The target was a bacterial Fe2OG dioxygenase domain-containing protein: MPAGQPDLFAAAPALPPGFRHWDEAVPREEERALLEAFAALDFAAFAFHGHAGRRRVVSFGRAYDFEREALRDAPPIPPFLLALRGRVAALAGLAPETLGQVLVTEYPPGAAIGWHRDKAVFGDVLGVSLGAPCLFRLRRKAGASWQRASLRLEPRSAYLLRGPARTEWEHSIPPIAEGLRHSVTFRTLRGT

The starting design was a 64-residue minibinder: MSKNSFYIYIIEDGKPVGVYDGDNPYLFYPEQDDDDNVDEEDLYEQLRYLEAEFPGVEFEVVRR

The two are predicted to dock like this:
């Protein structure tokens, strides 16, 4: 390589410790069935301080109440999500029952979620991406600068946030230009 | 030495009515350190994402 030029094949930044991902974690037929079942769900616009967001959400098992800053009971996890729960639990080495919170999120074009970490009441976080793909970005402060990593979440993929990836790194999803994305997020509860 | 933080306020009728909570995993980014550690590109990108997420809602960046 000539001096002063970046190596064209330099490795991408390493994903955070405790982050795992699997492409094709969900069969195509299961994705289709899930997306059909989502049409019957009672999605509501994600709300914060009385303002409605573009994302639509529905929670099962437990839900986080942002106004009370506490967990609340939610409707039972519907049977059509139990196979998916079992699948991601196996990937993460967890008993399925420990995944006590399920969030289904619908992302239309333009919807995004800014830099954040999931609430401290939750333990491990597993996400399943369906429909349109997205960019999943991660960052952590490193002194006066930021460490950064990213990956494309393909349809039918899954990821795990555990250890430093869960507790030290923030993540975000930029807006998608077109298509409809769904995610199913499973979380353990601290103290379970 | 106290930390400086940047907050994103929700503005209604020219007045702040809500504040960035660094623990909200769905909308807002976590607390920011002093000015020397602010990533301005990410900060203003975050602001643009909030405006896209909540169309018609006014947000303002404020240092504390």
């Amino acid at each position: 390589m000539p001096a002063g030029q970046p190596d064209l094949f330099a490795a991408a930044p390493a994903l955070p410790p405790g982050f795992r991902h699997w492409d094709e974690a969900v069969p195509r037929e299961e994705e289709r069935a899930l997306l059909e079942a989502f049409a019957a769900l009672d999605f509501a616009a994600f709300a914060f301080h009385g303002h409605a967001g573009r994302r639509r959400v529905v929670s099962f098992g437990r839900a986080y109440d942002f106004e009370r800053e506490a967990l609340r009971d939610a409707p039972p996890i519907p049977p059509f999500l139990l196979a998916l729960r079992g699948r991601v639990a196996a990937l993460a080495g967890l008993a399925p029952e420990t995944l006590g919170q399920v969030l289904v999120t619908e992302y239309p074009p333009g919807a995004a979620i800014g830099w954040h970490r999931d609430k401290a009441v939750f333990g491990d976080v597993l996400g399943v991406s369906l429909g349109a793909p997205c960019l999943f970005r991660l960052r952590r402060k490193a002194g006066a600068s930021w460490q950064r990593a990213s990956l494309r979440l393909e349809p039918r993929s899954a990821y795990l946030l555990r250890g430093p990836a869960r507790t030290e790194w923030e993540h975000s999803i930029p807006p998608i230009a077109e298509g409809l994305r769904h995610s199913v997020t499973f979380r353990t509860l601290r103290g379970t | 030495m106290s930390k400086n933080s940047f907050y994103i306020y929700i503005i209604e009728d020219g007045k702040p009515v809500g504040v960035y909570d660094g623990d909200n995993p769905y909308l807002f980014y976590p607390e920011q350190d002093d000015d020397d550690n602010v990533d301005e590109e990410d900060l203003y990108e975050q602001l643009r994402y909030l405006e896209a997420e909540f169309p018609g809602v006014e947000f303002e960046v404020v240092r504390r």

The site combined basic strand residues (R137, R139, R148) with loops carrying F46, F48, H51, R54, R55 and W115. The binder's helix presented D42 and E45 to the strand arginines and E53 to target R54 and R55, while its loops lay against aromatic side chains. All structures and outcomes here were computed, not measured.

In round 1, D to M at position 36 and P to D at position 55, both in binder loops, were computed to be unfavorable. D36 had made no consistent contact, whereas P55 had rested against target R54. The variant could not be placed reliably, so loss of that packing was only a possible cause.

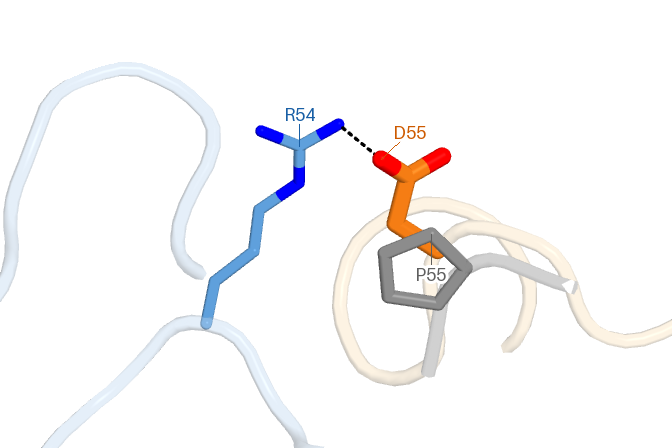
P to D at position 55 beside target R54, with the old side chain gray, the new one orange and the target blue. The close-ups each come from a single predicted structure, whose polar contacts are dashed; the text goes by what most predictions agree on, which may be fewer bonds.

Round 2 combined D to Q at position 23, N to F at 37, D to Q at 42 and E to R at 53, and computed binding went down. No dependable pose emerged. In the parent helix, D42 had formed salt bridges with target R139 and R148, and E53 with R55. Neutralizing one acid and reversing the other plausibly spoiled the match to these arginines.

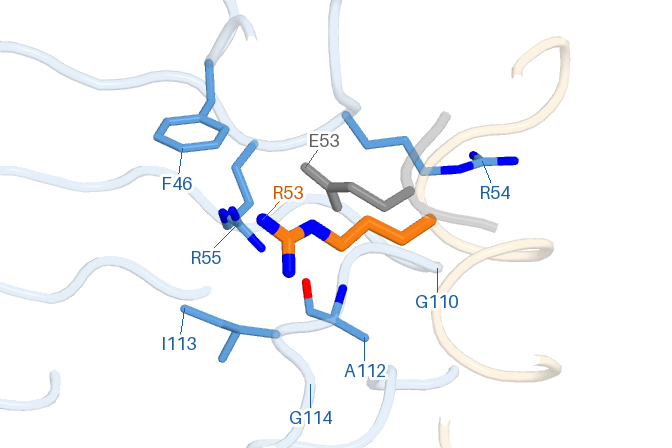
E to R at position 53, overlaid on the parent pose, near target R54, R55 and A112.

In round 3, P to I at position 30 left computed binding about the same. Neither loop residue touched the target steadily. Gains elsewhere, including binder Y26 against target F48, brought no clear benefit, and the starting design remained the parent.

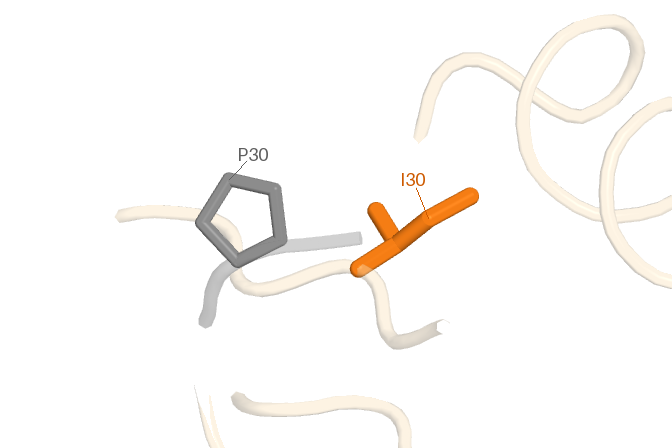
P to I at position 30, with the parent overlaid on the new pose and no target residue nearby.

In round 4, Q to E at position 46 and Y to V at position 49, both helical, were predicted to stabilize the complex. E46 kept the hydrogen bond to the backbone of target W115, added packing and hydrogen bonding with that residue, and formed a salt bridge with R137. V49 only grazed target A112, P174 and P175, where tyrosine had packed, and lacked its hydrogen bond to R137. The pose shifted, separating binder D42 from target R139. The added charge, the smaller side chain or both may have helped, and both were carried forward.

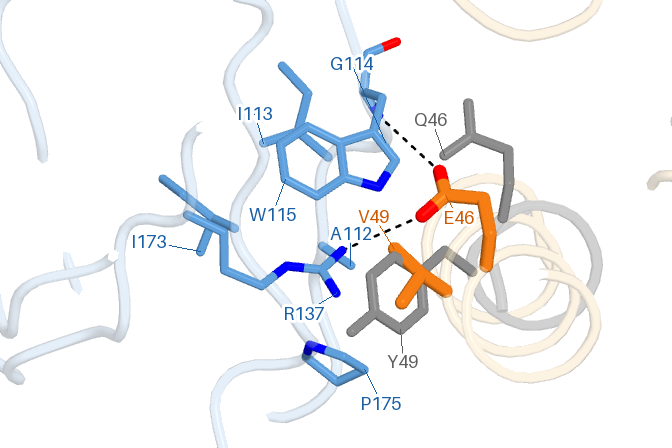
Y to V at position 49 and Q to E at position 46, with target W115, R137 and P175.

Round 5, D to L at position 36, was neutral in the calculation. Aspartate had skimmed target A144, while leucine lay against W146. This nonpolar loop contact apparently added little, and the mutation was dropped.

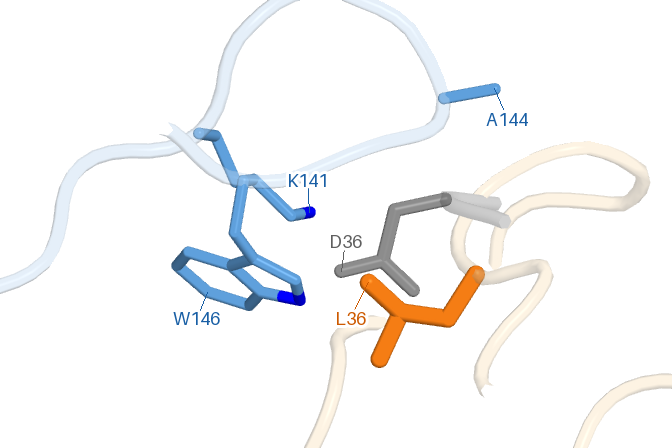
D to L at position 36, with target K141, A144 and W146.

Round 6 introduced D to K at position 21, N to V at 37, V to M at 49 and V to F at 57, a set disfavored by the calculation. Binder D21 had been near the like-charged target E69, but any relief from lysine was insufficient. Larger residues may have crowded target H51 at position 57 or the surface around P174 at position 49, although no reliable pose was available to confirm this.

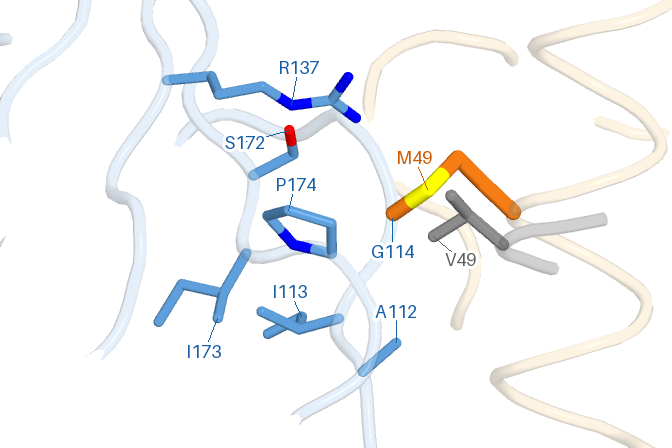
V to M at position 49, with target A112, R137 and P174.

In round 7, Y to H at position 20, Y to M at 26, Q to K at 32 and V to Q at 49 sent computed binding sharply down. In the parent, loop residue Y20 had packed against target H49, and Y26 against F48 and H116. Replacing these tyrosines may have cost aromatic packing, but the variant's placement was uncertain and no mutation was isolated.

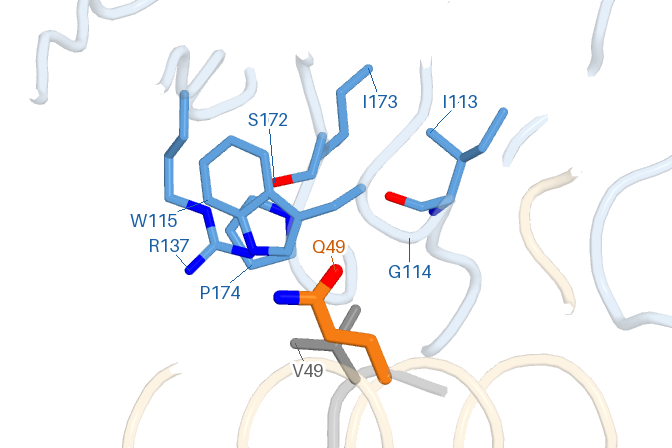
V to Q at position 49, with target W115, R137 and P174.

In round 8, P to D at position 30 and A to S at position 52 were favored by the calculation. D30 made no steady contact. On the helix, S52 retained alanine's packing against target P175 and added hydrogen bonds to the G110 backbone and, through its own backbone, to R54. In the shifted pose, binder E53 regained contacts with target G53 and R54, while E46 lost its bridge to R137. Serine's small hydroxyl plausibly suited the target's loop backbone, though it was not tested alone. This variant became the parent.

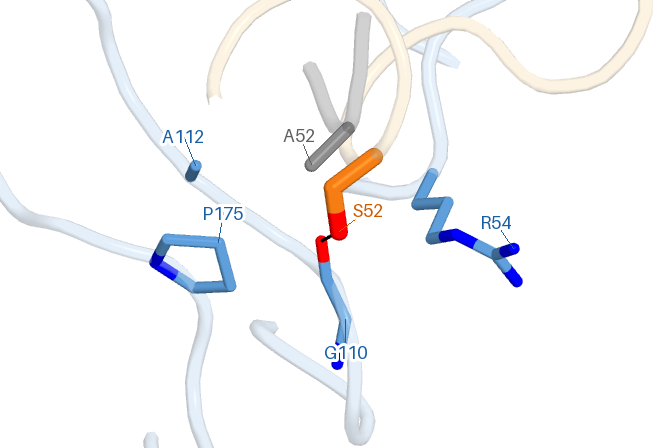
A to S at position 52, with target R54, G110, A112 and P175.

Round 9, D to E at position 23, made little difference to computed binding. The longer acid lay against target F46 and F66 instead of K119, apparently an even exchange for this loop, and was not retained.

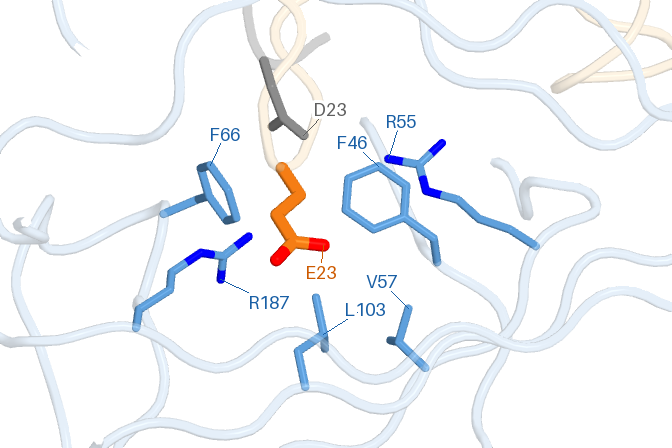
D to E at position 23, with the parent overlaid on the new pose, near target F46 and F66.

In round 10, E to W at position 45 and E to Y at position 53 were predicted to destabilize the complex greatly. E45 had paired with target R137. E53 had paired with R55 and hydrogen-bonded to the backbones of R54, R55 and A112. No trustworthy pose was found, but bulky, neutral rings could not have replaced those salt bridges, which likely contributed.

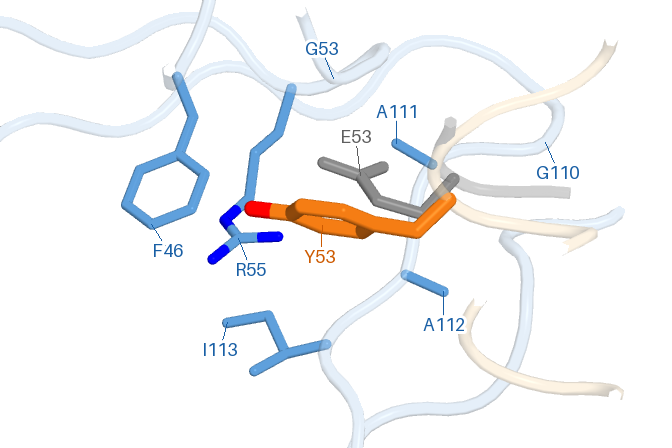
E to Y at position 53, overlaid on the parent pose, near target G53, R55 and A112.

Round 11 made D to I at position 23, N to R at 24, S to Y at 52 and P to Q at 55, and was computed to be strongly unfavorable. The parent residues had contacted target K119, E170, G110 and R54, respectively. Tyrosine may have been too large for the space serine occupied, but without a credible pose the cause stayed unresolved.

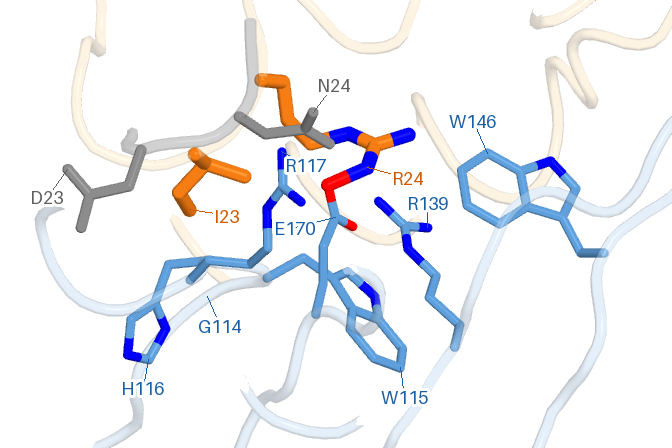
D to I at position 23 and N to R at position 24, with target H116, R117 and E170.

Round 12 brought G to W at position 22, N to G at 24, N to L at 37 and V to S at 57, all in loops, and computed binding went up. W22 packed against target I113 and G114, a surface glycine had not reached. G24 gave up the hydrogen bond to target E170, and L37 had no consistent partner. S57 kept valine's contact with target H51 and added a hydrogen bond to it. The pose moved, restoring the bridge from binder D42 to target R139 while binder E46 lost its packing on W115. The added packing and polar contacts may have shared the credit, and all four mutations were kept.

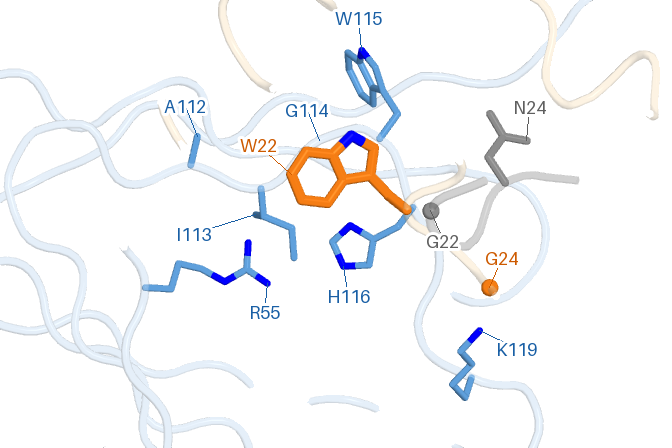
G to W at position 22 and N to G at position 24, with target I113, G114 and K119.

In round 13, E to D at position 45 was computed to be favorable and entered the parent. The shorter acid preserved the salt bridge with target R137. Its helix neighbor E46 traded a hydrogen bond to target W115 for packing and gained a bridge to R139, although binder R48 approached the like-charged R137. Shortening the side chain may have seated the helix better against the arginines.

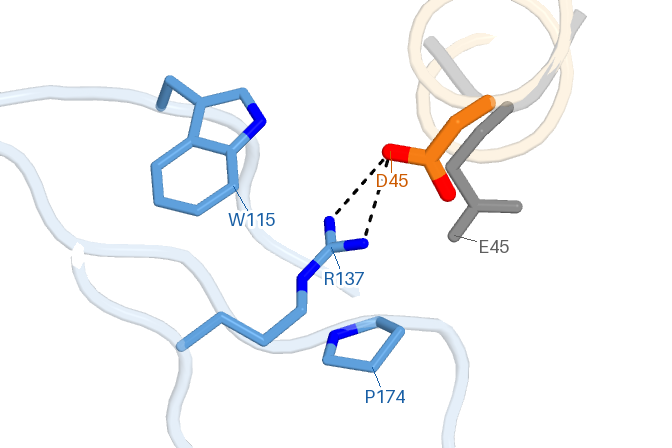
E to D at position 45, with target W115, R137 and P174.

In round 14, D to G at position 23 left computed binding essentially level and was not adopted. Aspartate's packing against target H116 and K119 gave way to a hydrogen bond from the glycine backbone to K119, suggesting that this side chain was dispensable.

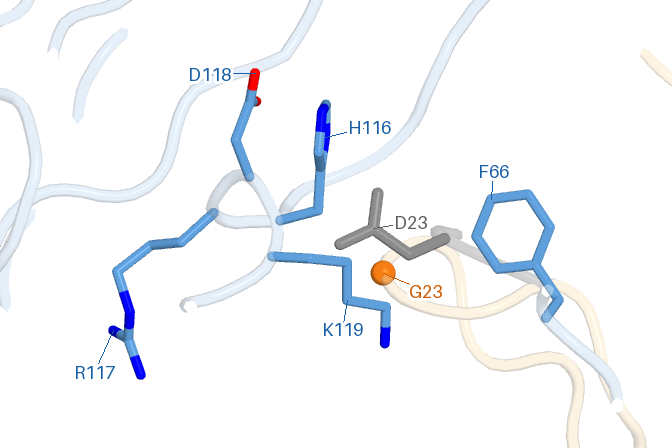
D to G at position 23, with target H116 and K119.

Round 15, D to P at position 36, was disfavored by the calculation. Neither residue contacted the target steadily, so local contacts did not explain the result. Proline may have constrained the loop; elsewhere, binder D23 and R48 lost their packing against target K119 and P175.

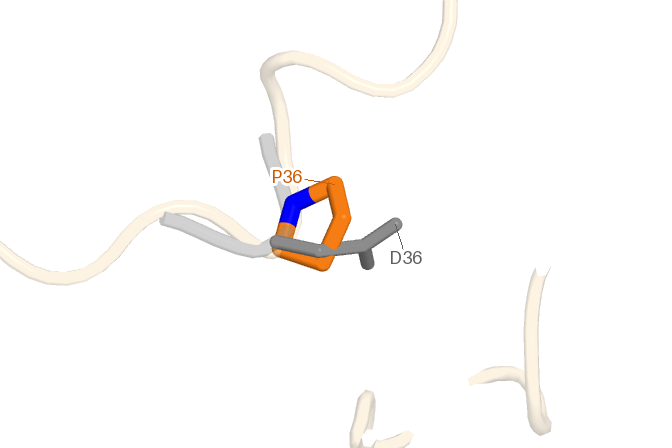
D to P at position 36, with no target residue nearby.

The best design came from round 13 and was predicted to bind far better than the start: MSKNSFYIYIIEDGKPVGVYDWDGPYLFYDEQDDDDLVDEEDLYDELRVLESEFPGSEFEVVRR

It carried W22, G24, D30, L37, D45, E46, V49, S52 and S57, and its interface was modelled with confidence.

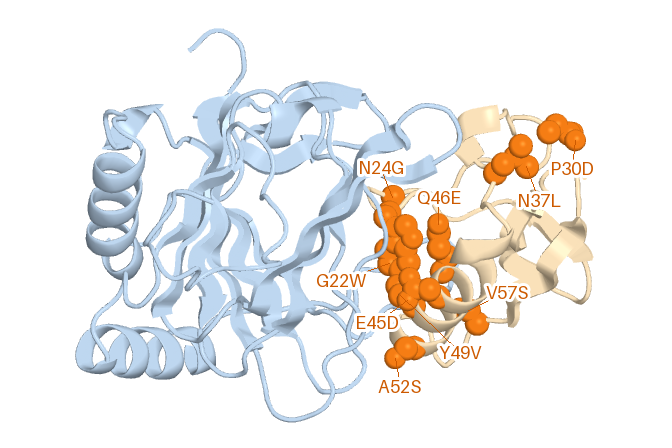
The final complex, with the target pale blue, the binder pale orange and side chains differing from the start as orange spheres.

Overall, the predictions favored an acidic helix facing the target's arginines: E41 and D42 toward R148, D42 and E46 toward R139, a short acid at 45 toward R137, and E53 toward R55 and the nearby backbone. Favored combinations also placed a compact residue at binder position 49, small hydrogen-bonding side chains at 52 and 57, and an aromatic ring at 22, while retaining Y26 against target F48 and H49. Binder positions 23 and 30 tolerated the single substitutions tried. The predictions argued against proline at 36 and, with the caution due to grouped mutations, against removing the helix acids, replacing P55 or placing bulky rings at 52 and 57.